Antibody Fv variants against interleukin-4

Target, interleukin-4 from Clupeocephala: MRTFLLLVLTLVPVSESKLKIDEILLMEIIQSVNGILNGKGEKMDLDQFIPDIYETGHYSKKTLCQAGMALKGKIPSRSHLQRQLNAYAAYTGTGNCSVSTSGECTMKEFLEKTKACCHYLYSAQRT

Starting Fv, numbered sequentially along each chain (H: heavy, L: light; target residues have no prefix): VH: EVQLVESGGGLVQPGGSLRLSCAASGFTLSSYKIHWVRQAPGKGLEWVARIYADDGSTNYADSVKGRFTISADTSKNTAYLQMNSLRAEDTAVYYCARKGDEEEANGFAYWGQGTLVTVSS VL: DIQMTQSPSSLSASVGDRVTITCRASQDIYTILAWYQQKPGKAPKLLIYSAAALASGVPSRFSGSGSGTDFTLTISSLQPEDFATYYCQQSEDLPLTFGQGTKVEIK

Backbone model:
Amino acid sequence: MRTFLLLVLTLVPVSESKLKIDEILLMEIIQSVNGILNGKGEKMDLDQFIPDIYETGHYSKKTLCQAGMALKGKIPSRSHLQRQLNAYAAYTGTGNCSVSTSGECTMKEFLEKTKACCHYLYSAQRT
Amino acid sequence: EVQLVESGGGLVQPGGSLRLSCAASGFTLSSYKIHWVRQAPGKGLEWVARIYADDGSTNYADSVKGRFTISADTSKNTAYLQMNSLRAEDTAVYYCARKGDEEEANGFAYWGQGTLVTVSS
Amino acid sequence: DIQMTQSPSSLSASVGDRVTITCRASQDIYTILAWYQQKPGKAPKLLIYSAAALASGVPSRFSGSGSGTDFTLTISSLQPEDFATYYCQQSEDLPLTFGQGTKVEIK
Repeated sequence: MRTFLLLVLTLVPVSESKLKIDEILLMEIIQSVNGILNGKGEKMDLDQFIPDIYETGHYSKKTLCQAGMALKGKIPSRSHLQRQLNAYAAYTGTGNCSVSTSGECTMKEFLEKTKACCHYLYSAQRT
Repeated sequence: EVQLVESGGGLVQPGGSLRLSCAASGFTLSSYKIHWVRQAPGKGLEWVARIYADDGSTNYADSVKGRFTISADTSKNTAYLQMNSLRAEDTAVYYCARKGDEEEANGFAYWGQGTLVTVSS
Repeated sequence: DIQMTQSPSSLSASVGDRVTITCRASQDIYTILAWYQQKPGKAPKLLIYSAAALASGVPSRFSGSGSGTDFTLTISSLQPEDFATYYCQQSEDLPLTFGQGTKVEIK
């Protein structure tokens, strides 16, 4: 936990205004997803299939909780992305969500939508 | 039921002052950011200011910065827009607005009916 | 500031027509765009959030698309109650900004 917070503070621009913990967690998830997608971060099979939790087009704190649940068993539990999604769900009180979906998407599509969801929540928090 | 009701609009001379109120019901005002959005007659929408009473933070459009002050009284569940040094170009219908919950959190799901401010000699 | 450019500024259409309105942001706003409908003398009504998601109670003939800088609102079959002015709005950054509006008039 201390290492997690220190990493966030070194990676996020620090200004006179203080960033809130949920905003920091969202930025960390975005950074982890970007690293996976550009090949410079954690390695992942982007062609594997995963439940399409974003099929309704709605973004929420619950949707990110569902993202963390859908990734279980698809990636190592110790991965930065898995731990960051778990931390966000715990911080926001959404940690017991269920995954219900009629279809699947690729891991690449899932990660792109996860990033979009984080941007949405970050902007809602900031504005 | 979430409701926002503006009041305090009227006719005022240039250089004058007016205070608008936004009375909130159906939610705790300090838990949400409250925005003011205005619309000059026959024109589009312009964001004016916002307040988050939880942490006291405020933001203003450049066109009103230094002349308008947004505030809140949480005991009355009401936000205010103090408008000073009014100009003809401040003539508009003033709306207060709140963002939606959950998925709708980046959209203004709730609006008041608006209150007209006319700045004229 | 992020400028929002809406087009056309007005259009005339008949009931049953497919109507398309575009909105362009001066910089990347990802999907953080809302669409509003406003009728004369009324407050705006939220139609679309997150570029493409329908707000509660909005008919499915309304749809939104786009990401980045280019966005579209579509009304698949215009109804009499859809004659109104439509605004896009970005919430990526302060100040929040609106397009200039598109007035949809009866032909």

All structures were computed rather than measured, so each binding outcome is a prediction drawn from a modelled interface.

The first variant changed H:Ala105 to Ile and L:Glu92 to Ala. The alanine's backbone had hydrogen-bonded to target Tyr120, and the glutamate to Ser123. Computed binding went up sharply, and this became the working design. Both new residues bonded to the same partners through their backbones, while H:Glu103 gained a salt bridge to Lys61 and H:Glu104 a bond to His58. CDR-H3 may have settled better, though neither substitution could be credited alone.

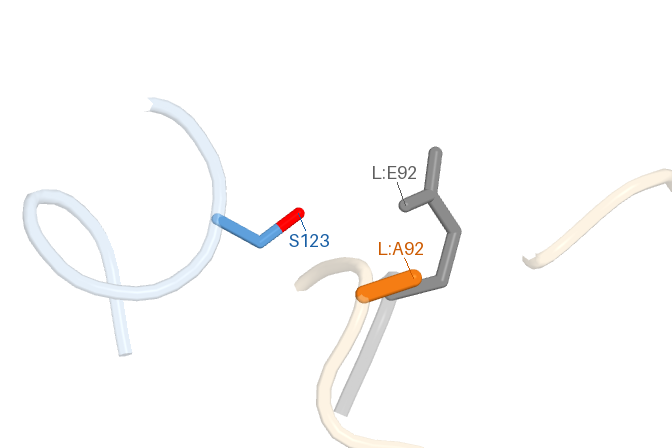
L:Glu92 to Ala beside Ser123, with the old side chain gray, the new one orange and target residues blue. The close-ups each come from a single predicted structure, whose polar contacts are dashed; some don't hold up in repeat predictions, and the text doesn't count them.

In CDR-H2, H:Arg50 to Tyr was paired with H:Asp55 to Tyr. The arginine had grazed Arg126 and Thr127, and the aspartate had formed a salt bridge with Lys20. The modelled interface deteriorated severely. No reliable pose emerged, so contacts could not explain the loss.

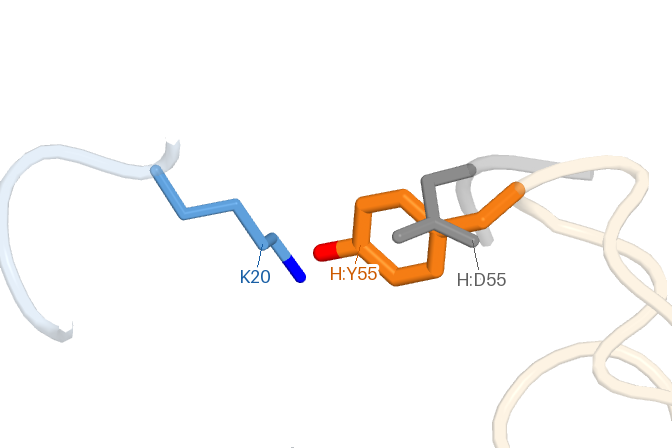
H:Asp55 to Tyr, shown with target Lys20.

Next came L:Tyr49 to Arg, at a framework position brushing His58, and L:Ala92 to Ser, where the backbone bonded to Ser123. Computed binding went down. The serine kept that bond, but the arginine found no lasting partner and H:Glu104 lost its bond to His58. An aromatic ring may have suited this spot better than a flexible positive side chain.

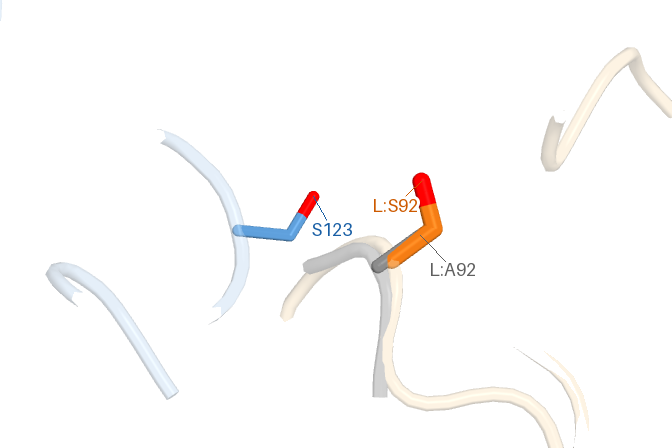
L:Ala92 to Ser beside target Ser123.

H:Glu103 to Met and H:Glu104 to His replaced neighbouring CDR-H3 acids that between them had engaged His58, Ser60, Lys61 and Tyr120. The modelled interface deteriorated. Neither replacement held a steady contact, suggesting that the carboxylates had helped anchor CDR-H3 to this polar target loop.

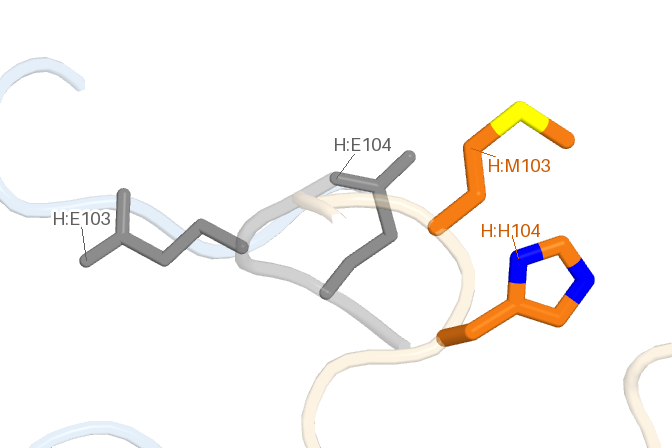
H:Glu103 to Met and H:Glu104 to His, with the old binder overlaid on the new pose.

Another variant combined H:Lys99 to Ser with L:Ser50 to Ala. The CDR-H3 lysine had hydrogen-bonded to Thr127, and the CDR-L2 serine had lightly touched Tyr120. Computed binding was essentially unchanged, and the working design stayed. In a shifted pose, the lysine's bond disappeared, L:Ala50 rested against Tyr120 and H:Arg50 engaged Thr127, so gains may have offset losses.

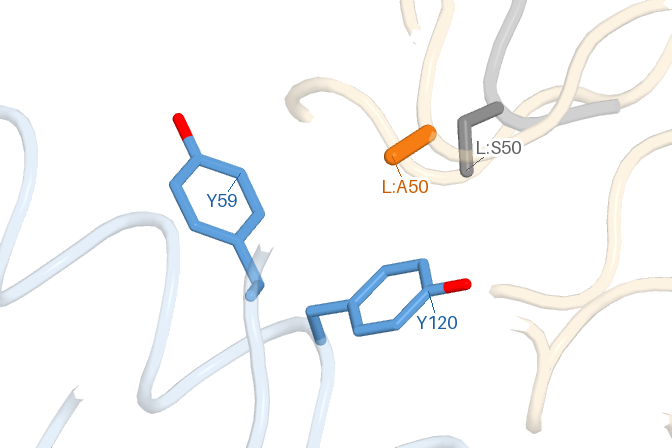
L:Ser50 to Ala near target Tyr59 and Tyr120.

L:Thr31 to Val in CDR-L1 and L:Ala55 to Gln in CDR-L2 altered residues with no persistent target contact. The modelled interface improved, and both were carried forward. The valine lay against Tyr59 and Tyr120, the glutamine remained out of contact, and H:Asp55 lost its salt bridge. A nonpolar side chain meeting aromatic rings was the likelier benefit, although it was not tested alone.

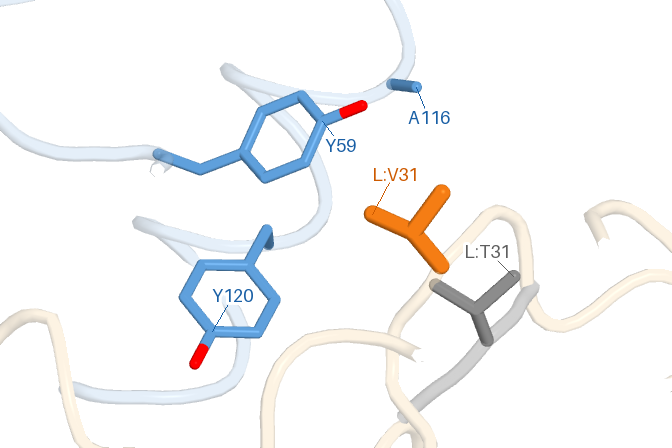
L:Thr31 to Val among target Tyr59, Ala116 and Tyr120.

H:Glu102 to Gly and H:Ala109 to Pro, at non-contacting CDR-H3 positions, accompanied L:Ile32 to Val. The isoleucine had touched His119, Tyr120 and Ser123. Computed binding dropped. The shorter valine no longer reached His119, and L:Tyr30 lost its bond there. Glycine and proline may also have disturbed CDR-H3, since one loosens a backbone and the other restricts it.

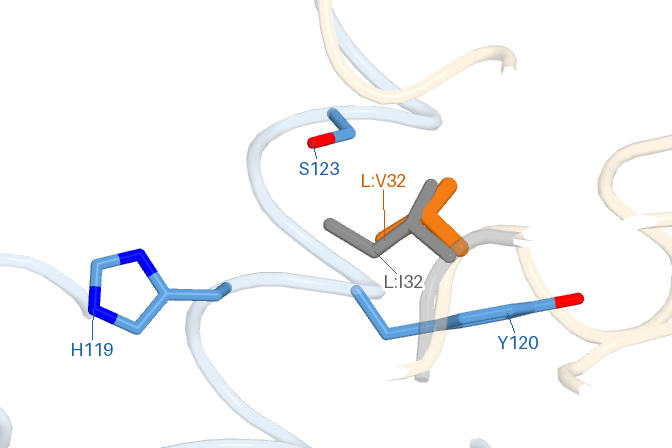
L:Ile32 to Val beside target His119, Tyr120 and Ser123.

H:Glu104 to Asn was tried with H:Asn106 to Phe. The glutamate had contacted His58, Ser60 and Tyr120; the asparagine had hydrogen-bonded to Tyr120 and Ser123 and touched Ala124. The modelled interface deteriorated. The pose moved, H:Asn104 disengaged, and the phenylalanine met the target helix without hydrogen bonds. Added bulk apparently did not make up for the lost polar contacts.

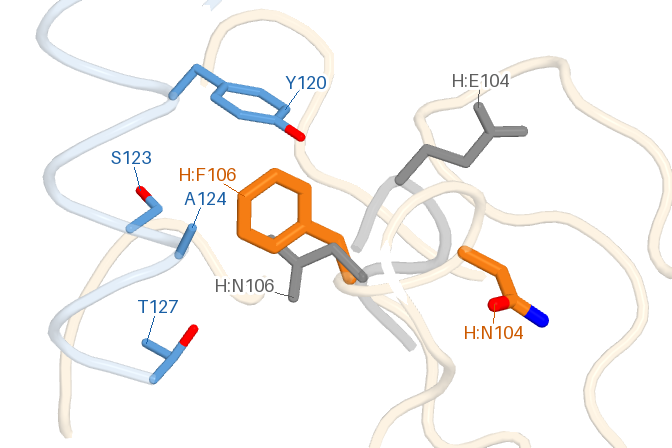
H:Asn106 to Phe and H:Glu104 to Asn with target Tyr120, Ser123, Ala124 and Thr127, the old binder overlaid on the new pose.

L:Tyr30 to Asp and L:Asp93 to Asn followed. The tyrosine had covered Ala116 and His119 and bonded to the latter, while the aspartate had skimmed Thr127. Computed binding fell steeply. L:Asp30 still bonded to His119 but lost the packing, and L:Asn93 made only glancing contacts. The ring's surface therefore seemed to matter more than its hydrogen bond.

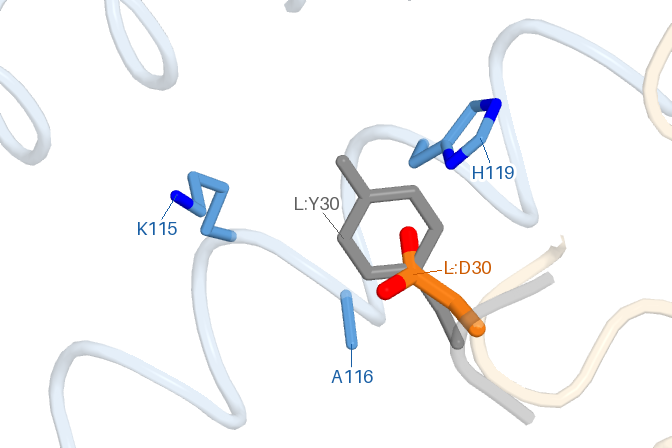
L:Tyr30 to Asp near target Lys115, Ala116 and His119.

A further variant carried H:Arg50 to Ser, H:Glu104 to Arg and L:Ser50 to Met. The old side chains had bonded to the Arg126 backbone, His58 and the Gly57 backbone, respectively. The modelled interface deteriorated greatly. H:Arg104 still bonded to His58 and the methionine lay against Tyr59 and Tyr120, but the serine's bond to Gly57 and the arginine's to Arg126 were gone. Those losses, or the charge reversal in CDR-H3, could have been responsible.

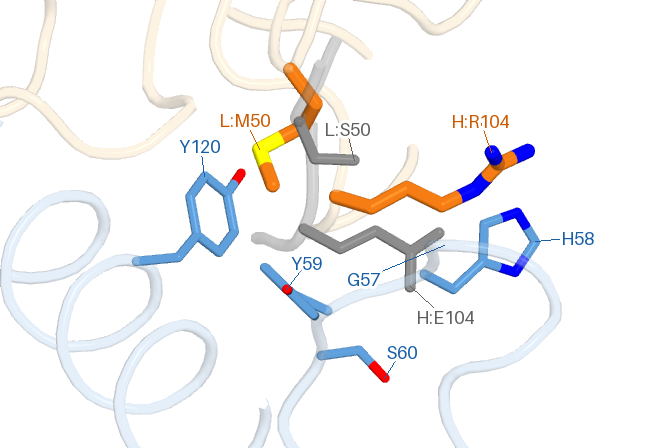
H:Glu104 to Arg and L:Ser50 to Met with target Gly57 through Ser60 and Tyr120.

H:Lys99 to Gly, H:Glu104 to Ile and L:Ser91 to Gly were made together. The lysine and the serine's backbone had bonded to Thr127, and the glutamate to His58 and Tyr120. Computed binding went down substantially. The pose shifted and these bonds vanished, as did that between H:His35 and Thr127. Loosening the hold on the target's loop and chain end together probably compounded the cost.

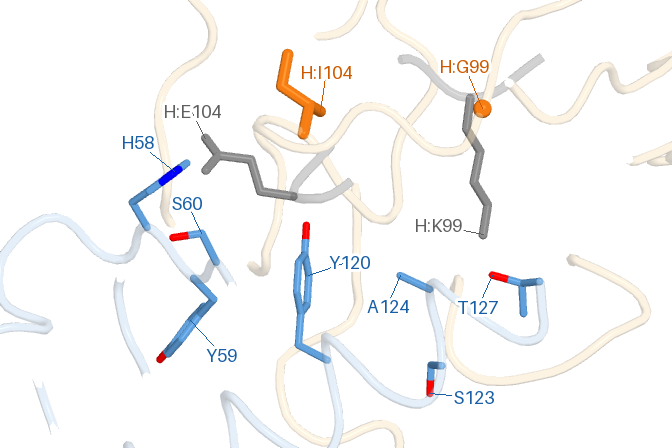
H:Glu104 to Ile and H:Lys99 to Gly with target residues including His58, Tyr120 and Thr127.

H:Lys99 to Asn and L:Ser91 to Asn changed the same partners of Thr127, while L:Tyr30 to Phe removed the hydroxyl beside His119. The modelled interface deteriorated. L:Asn91 kept its backbone bond, but H:Asn99 lost contact, and the phenylalanine retained only packing against His119. The lysine's reach and the tyrosine's hydroxyl may both have been useful.

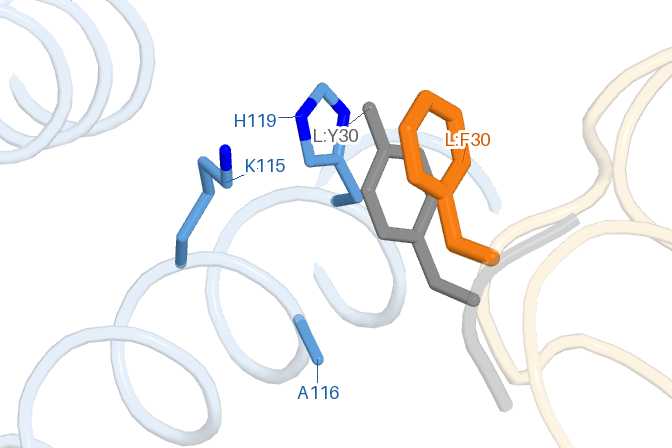
L:Tyr30 to Phe near target Lys115, Ala116 and His119.

H:Gly107 to Ala, L:Ile32 to Val and L:Ala92 to Tyr came next. The glycine had lacked a stable contact, the isoleucine had spanned His119, Tyr120 and Ser123, and the CDR-L3 alanine had only grazed Ser123 and Thr127. Computed binding rose markedly, and all three entered the working design. L:Tyr92 packed against and hydrogen-bonded to His119, and its backbone bonded to Ser123; H:Ala107 remained out of contact. The ring plausibly covered the histidine that the valine no longer reached, which could explain why that valine had fared worse earlier, though no substitution was isolated.

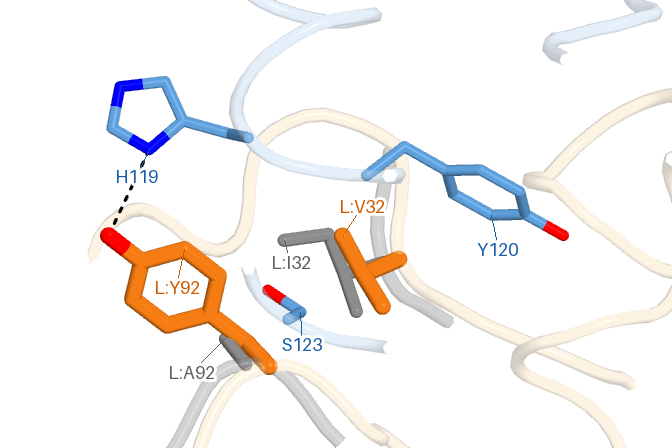
L:Ile32 to Val and L:Ala92 to Tyr beside target His119, Tyr120 and Ser123.

H:Asn106 to Leu was then combined with L:Tyr30 to Ser. The asparagine had bonded to the backbones of Tyr120 and Ala124, and the tyrosine had engaged Ala116 and His119. The modelled interface deteriorated sharply. Leucine packed against the helix but could make no side-chain hydrogen bonds, serine touched only His119, and L:Tyr92 lost its bond there. Both the amide and the ring were probably missed.

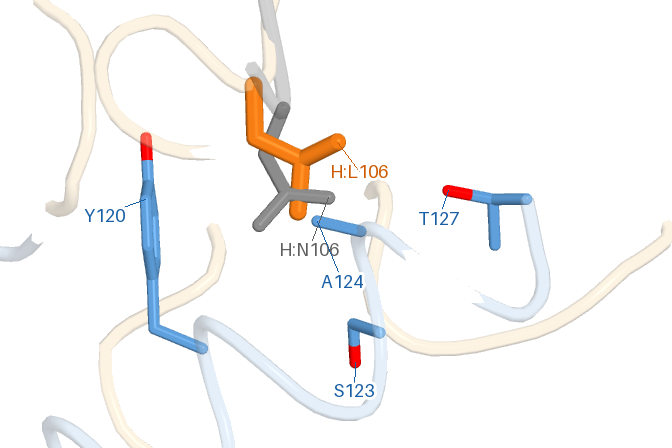
H:Asn106 to Leu with target Tyr120, Ser123, Ala124 and Thr127.

L:Val31 to Gln and L:Ser91 to Ile replaced a valine resting on Tyr59 and Ala116 and a serine brushing Ser123 and Thr127. Computed binding went down. The glutamine kept the packing, reached Tyr120 and bonded to the Ala116 backbone, while the isoleucine stayed peripheral, so the contacts did not explain the decline.

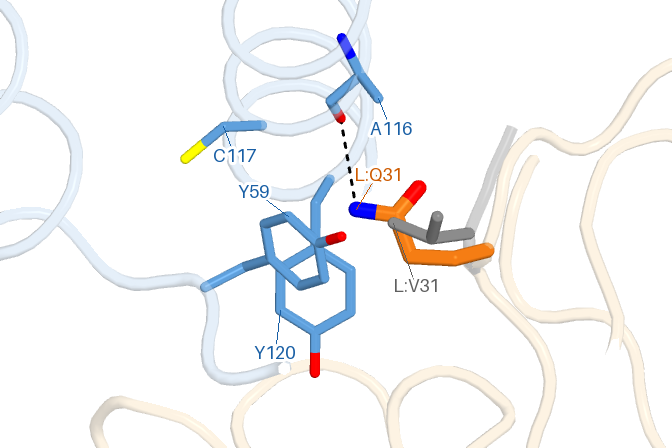
L:Val31 to Gln among target Tyr59, Ala116, Cys117 and Tyr120.

The best design overall carried H:Ile105, H:Ala107, L:Val31, L:Val32, L:Gln55 and L:Tyr92. Its interface was confidently modelled, and its computed binding stood far above that of the start.

Final sequence: VH: EVQLVESGGGLVQPGGSLRLSCAASGFTLSSYKIHWVRQAPGKGLEWVARIYADDGSTNYADSVKGRFTISADTSKNTAYLQMNSLRAEDTAVYYCARKGDEEEINAFAYWGQGTLVTVSS VL: DIQMTQSPSSLSASVGDRVTITCRASQDIYVVLAWYQQKPGKAPKLLIYSAAALQSGVPSRFSGSGSGTDFTLTISSLQPEDFATYYCQQSYDLPLTFGQGTKVEIK

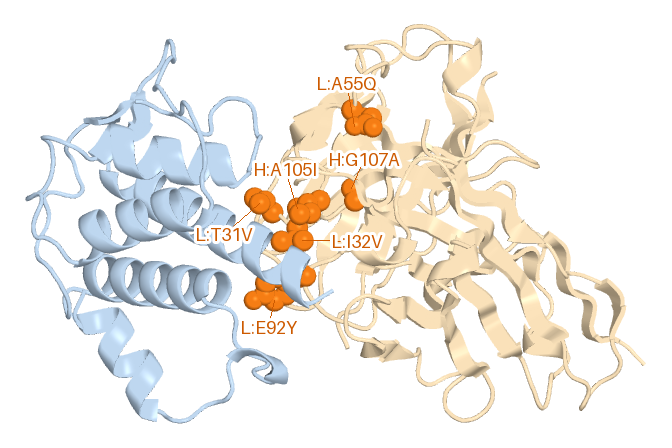
The final complex, with the target pale blue, the binder pale orange and side chains differing from the start as orange spheres.

The predictions favored covering the target helix from Ala116 to Ala124 while also holding the Gly57 to Ser60 loop and Thr127. That meant tyrosines at L:30 and L:92 to pack against and bond with His119, nonpolar side chains at L:31, L:32 and H:105 around Tyr59 and Tyr120, and an asparagine at H:106 to bond with the helix backbone. The loop was best served by retaining L:Tyr49, a small residue at L:50 and glutamates at H:103 and H:104, while H:Lys33, H:Lys99, L:Leu94 and L:Leu96 met Thr127. The predictions disfavored removing the ring at L:30, making H:106 hydrophobic, and replacing H:Arg50 or H:Glu104. Because substitutions always came in groups, each of these preferences remained an inference.